# Substitutions in a nanobody against excinuclease ABC subunit C

A site that combines an aromatic-rich strand, a partly hydrophobic helix and an acidic tail asks a lot of a binder, which must cover nonpolar surface while repaying polar groups for the water they lose. Here that site belonged to Pontibacter excinuclease ABC subunit C, possibly a single domain of it.

Target: MQVHEPHYFVYIFGDQPREDVEIGIAGNLQHLAHTKEAPAPHKAPPAKLVYYEHYKVEDEALNRERQLRDGTRDATYQLIESMNPNWLDLSDTLED

Starting nanobody: EVQLVESGGGLVQPGGSLTLSCAASGSISSFGTMAWYRQAPGKKRELVAGILRNGNTNYMDSVKGRFTISRDNAKNSVYLQMNSLRAEDTAVYYCAAGYGVGVDFDYWGQGTLVTVSS

Computed backbone of the complex, before any changes:
Amino acid sequence: MQVHEPHYFVYIFGDQPREDVEIGIAGNLQHLAHTKEAPAPHKAPPAKLVYYEHYKVEDEALNRERQLRDGTRDATYQLIESMNPNWLDLSDTLED
Amino acid sequence: EVQLVESGGGLVQPGGSLTLSCAASGSISSFGTMAWYRQAPGKKRELVAGILRNGNTNYMDSVKGRFTISRDNAKNSVYLQMNSLRAEDTAVYYCAAGYGVGVDFDYWGQGTLVTVSS
Repeated sequence: MQVHEPHYFVYIFGDQPREDVEIGIAGNLQHLAHTKEAPAPHKAPPAKLVYYEHYKVEDEALNRERQLRDGTRDATYQLIESMNPNWLDLSDTLED
Repeated sequence: EVQLVESGGGLVQPGGSLTLSCAASGSISSFGTMAWYRQAPGKKRELVAGILRNGNTNYMDSVKGRFTISRDNAKNSVYLQMNSLRAEDTAVYYCAAGYGVGVDFDYWGQGTLVTVSS
């Protein structure tokens, strides 16, 4: 299995269910999630990886990120809950 | 490129059981999610069950307690055990796999038909 092919992830970080989330794009989601586990200042951005999608083509990931950012909060919560209803930290599902 | 091939579909009586298998042409160990979807004629495709790389599973409400998803990384396969089948479970079942946790999977199989009929 090649795990070093170009990868683009559209991610959602959260904390408590149905509260504020951070949507973004990353080429190395494992590295980003690890960086967020380090000690952070009080009121740091959400650090729990609650949802992510994978794309092989950057433009597809960018279009999806924009779609999610343009969506409603309720649509975002429903999307997260479709595969992660309990808002668990999914960083342990990442390879390496 | 990974190919997914489903098998195990067929005709079964209500209350019966079937095991669906999805064989991958390569390693599945690095996929973040593998899942089974189904699509009945005239209906939208729907998620039936998913299994994450960490082993966590999720199921649509109508199949909870009746269906079980599992994965075997050594055999590069994922399975769907279907028990207590009902007429409404009739559909083409698709295996899907991806490096993410979302609904936009990287690989899809061509499907296997399950018919539940008297």

All structures and outcomes came from a predictive model, and real binding may differ. Residues are numbered sequentially along each chain, not by an antibody scheme. Each step altered the incumbent, the best design up to that point.

## Step 1: Val101Trp

Val101 in the binder's CDR3 loop paired its backbone with target Tyr52 and rested against Tyr52 and Leu90. With tryptophan, predicted affinity fell sharply. No reliable pose emerged, perhaps because the indole was too large for the space.

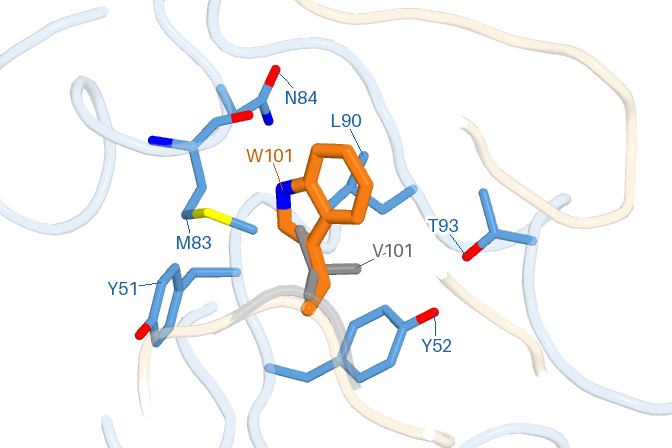
Val101Trp near target Tyr52, Met83 and Leu90, with the old side chain gray, the new one orange and target residues blue. Throughout, dashed lines are the polar contacts of just the one model drawn; a bond that most other predictions lack is treated as absent in the text.

## Step 2: Phe31Met

Phe31 in CDR1 had no lasting contact with the target. Methionine left predicted affinity about the same. It found no partner either, which probably explained the indifference.

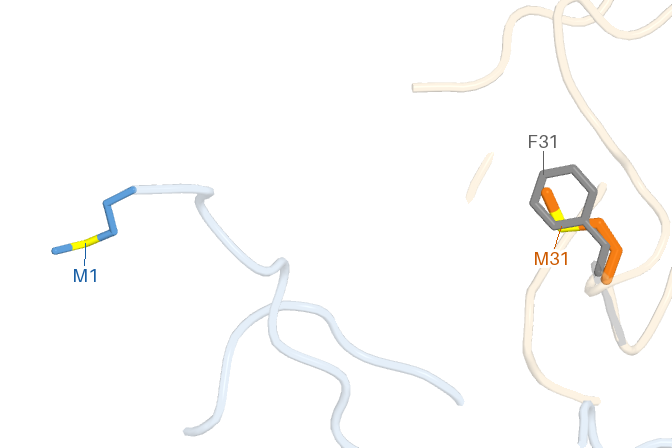
Phe31Met with target Met1.

## Step 3: Val101Leu

Leucine added one carbon to the CDR3 valine lying against target Tyr52 and Leu90. The variant roughly matched the incumbent in silico. Leu101 kept the backbone bond and also reached target Tyr51 and Met83, but binder Gly102 and Tyr107 lost hydrogen bonds, possibly cancelling the gain.

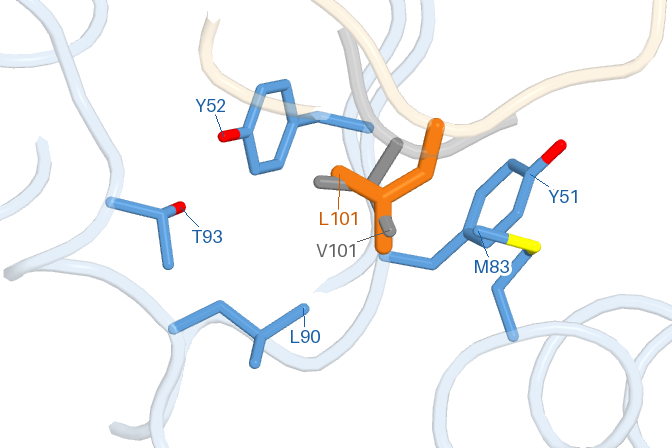
Val101Leu among target Tyr51, Tyr52, Met83 and Leu90.

## Step 4: Ser30Lys

Ser30 in CDR1 touched target Glu95. Predicted affinity held steady with lysine, which touched the same residue. No salt bridge appeared despite the opposite charges.

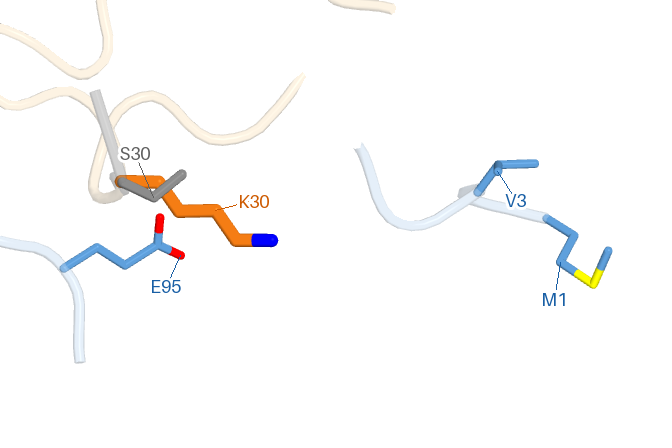
Ser30Lys with target Met1, Val3 and Glu95.

## Step 5: Ser27Tyr

Tyrosine replaced Ser27, a CDR1 residue without a steady target partner. Predicted affinity hardly moved. The ring also stayed unengaged, so its extra surface apparently went unused.

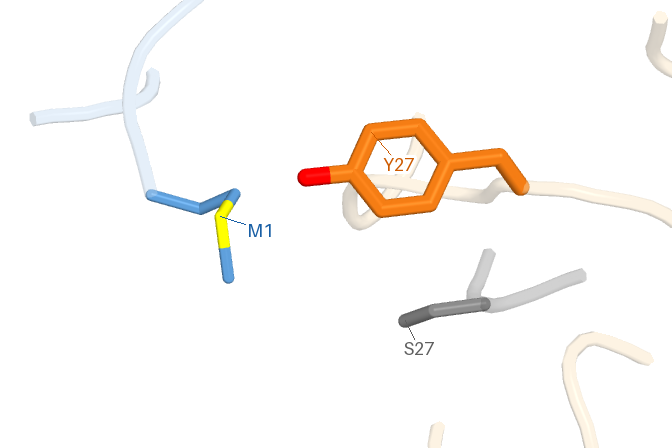
Ser27Tyr with target Met1, the old binder superimposed on the new pose.

## Step 6: Asn54Pro

Asn54 in CDR2 hydrogen-bonded to target Asp92 and nestled against Asp92 and Thr93. The proline variant underperformed in silico. Pro54 retained only Thr93, and binder Arg53 and Tyr107 lost hydrogen bonds, although some packing appeared elsewhere. Proline has no donor for the carboxylate, a likely source of the penalty.

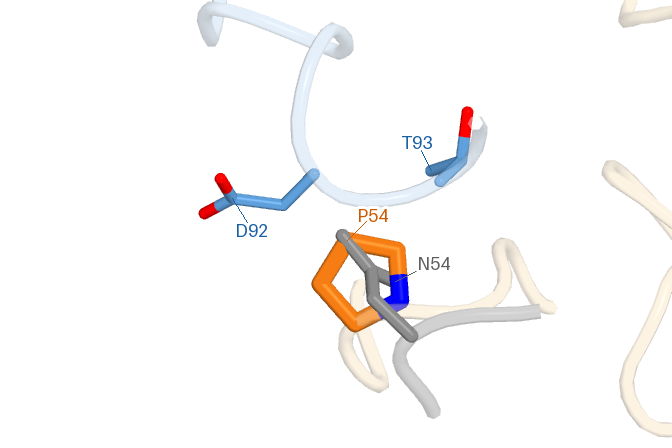
Asn54Pro beside target Asp92 and Thr93.

## Step 7: Asn54Ser

Serine put a short hydroxyl in place of the amide that bonded to target Asp92. Predicted affinity decreased. Ser54 merely grazed target Thr93, suggesting that a donor here also needed asparagine's reach.

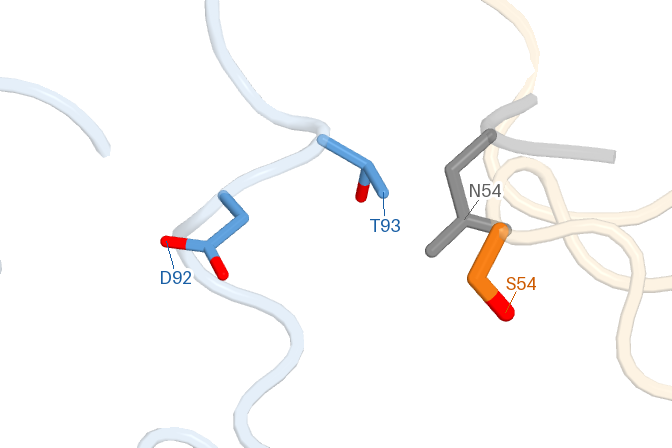
Asn54Ser beside target Asp92 and Thr93.

## Step 8: Ser27Asn

The unengaged Ser27 of CDR1 became asparagine, and predicted affinity was essentially unchanged. Asn27 made no stable contact. Binder Asn58 gained a hydrogen bond to the backbone of target Ser82 and met Pro85, without evident benefit.

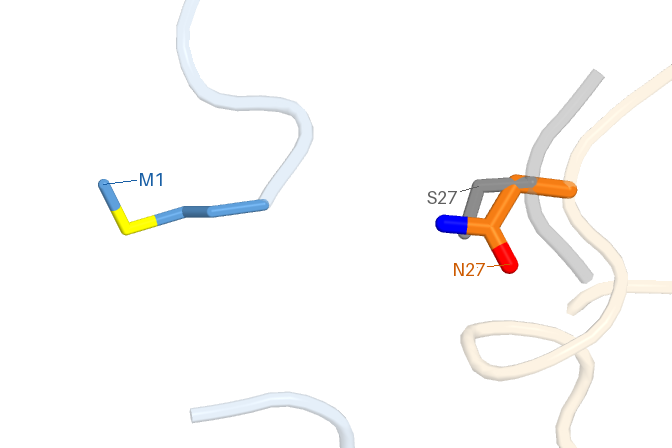
Ser27Asn with target Met1.

## Step 9: Arg53Leu

Arg53 in CDR2 lay along target Thr93 and Glu95 and hydrogen-bonded to the Leu94 backbone. Leucine underperformed in silico, leaving the starting design still the incumbent. Leu53 touched only Thr93, the pose moved, and binder Asn54 let go of target Asp92. A branched hydrocarbon may have fitted poorly beside this acidic stretch.

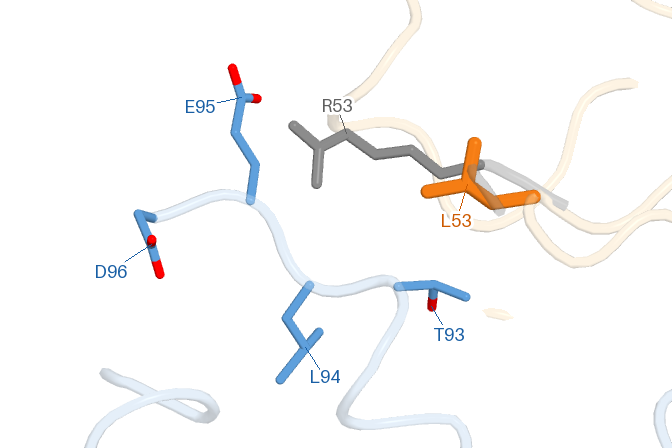
Arg53Leu along target Thr93, Leu94, Glu95 and Asp96.

## Step 10: Thr33Leu

Thr33 in CDR1 only brushed target Met83. With leucine, predicted affinity rose, and the variant became the incumbent. Leu33 settled against Met83, while binder Val101 traded target Leu90 for Tyr51. The longer, nonpolar side chain probably covered the methionine better than threonine could.

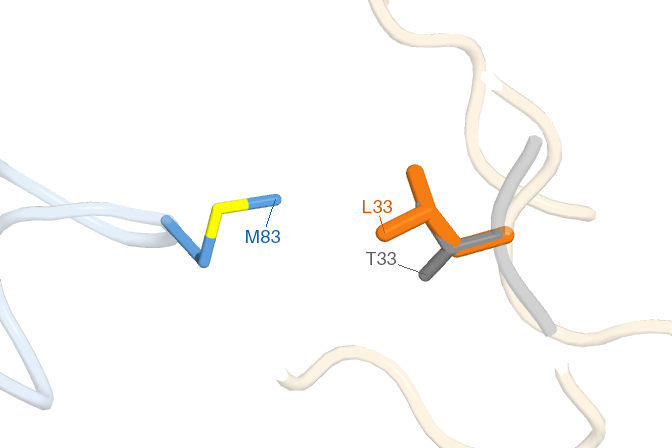
Thr33Leu beside target Met83.

## Step 11: Gly32Ala

Gly32 in CDR1 made glancing contact with target Tyr52 and Thr93. Alanine outperformed it in silico and was carried forward with Leu33. Ala32 leaned on Tyr52, binder Arg53 gained a bond to the target Thr93 backbone, and Val101 regained target Leu90, though contacts with target Tyr55 and Lys56 thinned. The methyl group may have filled a small gap or steadied the loop.

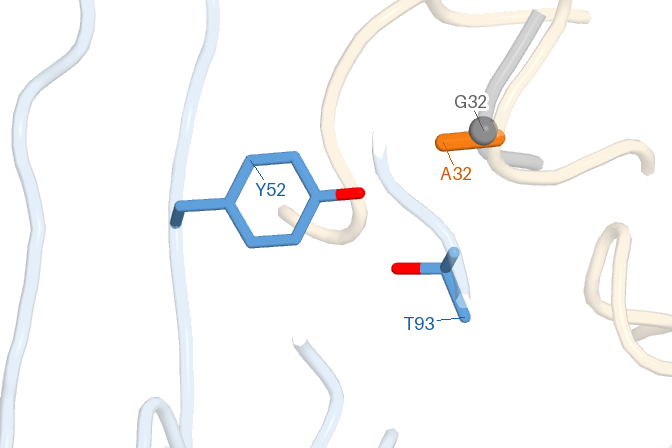
Gly32Ala with target Tyr52 and Thr93.

## Step 12: Gly102Pro

Gly102 in CDR3 shared a backbone hydrogen bond with target Tyr52. Predicted affinity fell steeply with proline, and the complex could not be placed with confidence. Proline removes the backbone NH and restricts the chain's shape, either of which could have disrupted pairing with the strand.

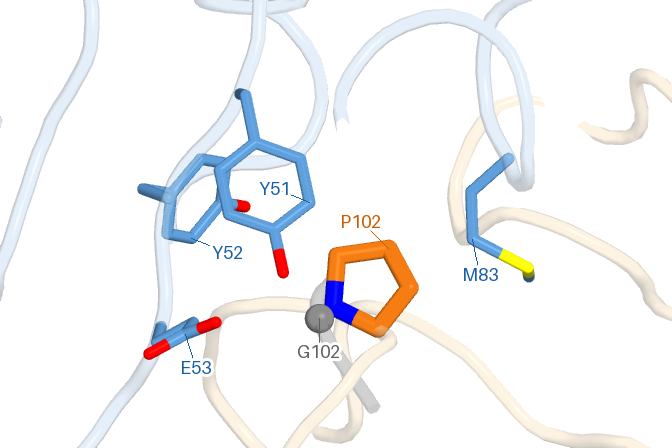
Gly102Pro overlaid on the earlier design's pose, with target Tyr51, Tyr52, Glu53 and Met83.

## Step 13: Gly102Ile

Isoleucine, which retains a backbone NH, replaced the same glycine opposite target Tyr52. It underperformed by a wide margin in silico, again without a dependable pose. Together, the two substitutions suggested that this position had little room or needed glycine's backbone angles.

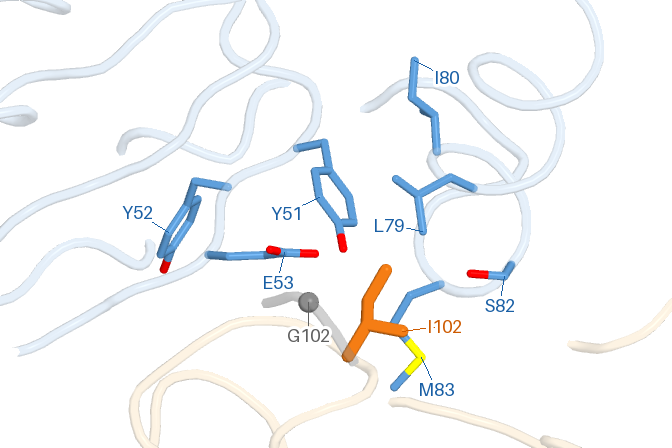
Gly102Ile with target Tyr51, Tyr52, Leu79 and Met83.

## Step 14: Arg53His

In the incumbent, Arg53 bonded to the backbones of target Thr93 and Leu94 and lay against both residues and Glu95. Predicted affinity decreased with histidine. Only the Thr93 packing survived at this position, and binder Asn58 lost its bond to target Ser82. Like leucine, the ring may have brought awkward bulk without replacing arginine's bonds.

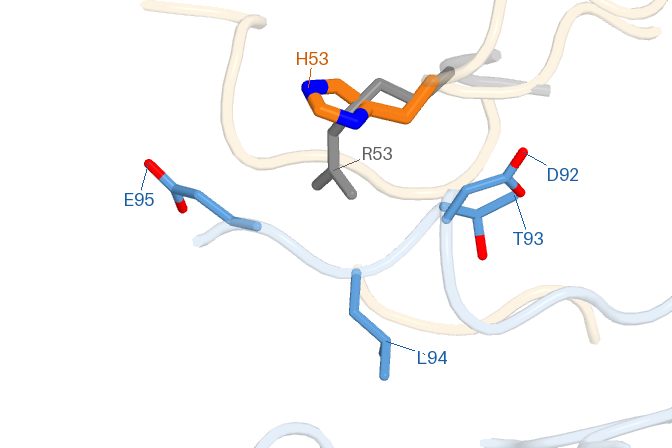
Arg53His along target Asp92 through Glu95.

## Step 15: Asp104Asn

Asp104 in CDR3 hydrogen-bonded to target Tyr55 and sat near Glu53, another negative charge. Predicted affinity increased with asparagine, which joined the incumbent. Asn104 lay against Glu53 and Tyr55 and bonded to the target His54 backbone. Neighbouring Val103 engaged target Tyr51, Leu79 and Met83, while binder Ala32 and Leu33 lost their packing. Removing the repulsion probably let CDR3 settle closer.

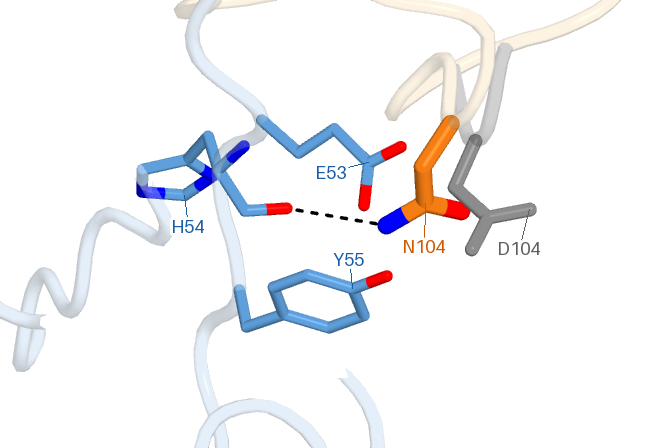
Asp104Asn beside target Glu53, His54 and Tyr55.

## Step 16: Arg53Ser

Binder Arg53 still bonded to the backbones of target Thr93 and Leu94 and touched Glu95. Serine ran about level with it in silico and was not kept. Ser53 only skimmed target Asp92 and Thr93, while binder Asn56 and Tyr99 reached target Leu88 and Met1, respectively. Small size or the altered CDR3 may have made the loss tolerable, but the contacts did not settle this.

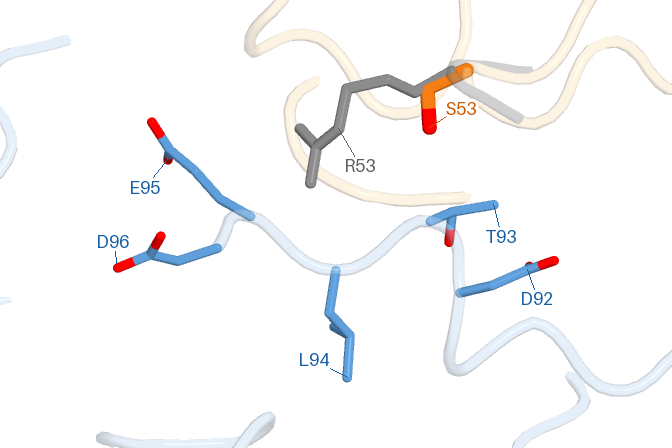
Arg53Ser along target Asp92 through Asp96.

## Gly32Ala/Thr33Leu/Asp104Asn

The best design carried these three substitutions. It far outperformed the start in silico, and its interface was modelled with confidence.

Final nanobody: EVQLVESGGGLVQPGGSLTLSCAASGSISSFALMAWYRQAPGKKRELVAGILRNGNTNYMDSVKGRFTISRDNAKNSVYLQMNSLRAEDTAVYYCAAGYGVGVNFDYWGQGTLVTVSS

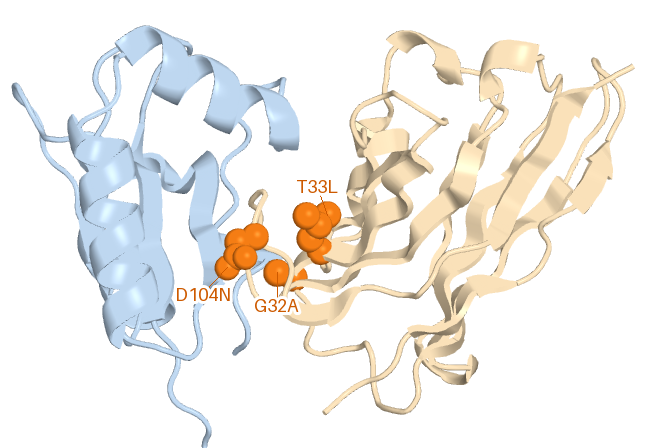
The final complex, with the target pale blue, the binder pale orange and the Gly32Ala/Thr33Leu/Asp104Asn side chains as orange spheres.

## What the target wants from a binder

The predictions favored a CDR3 whose backbone paired with target Tyr52, using valine or leucine at binder position 101 and glycine at 102. They preferred a neutral amide at 104, beside target Glu53, and asparagine at 54, facing target Asp92. Alanine at 32 and leucine at 33 each helped when introduced, although their direct contacts later faded.

In the final model, binder Leu47, Val103 and Phe105 covered target Met83, while Asp106 and Tyr107 hydrogen-bonded to target His54 and Lys56. None of these binder positions was varied, so their importance remained untested.

The predictions disfavored tryptophan at 101, proline or isoleucine at 102, aspartate at 104, and proline or serine at 54. Position 53 preferred arginine to leucine or histidine, yet accepted serine in the final background. The substitutions tried at 27, 30 and 31 made little difference.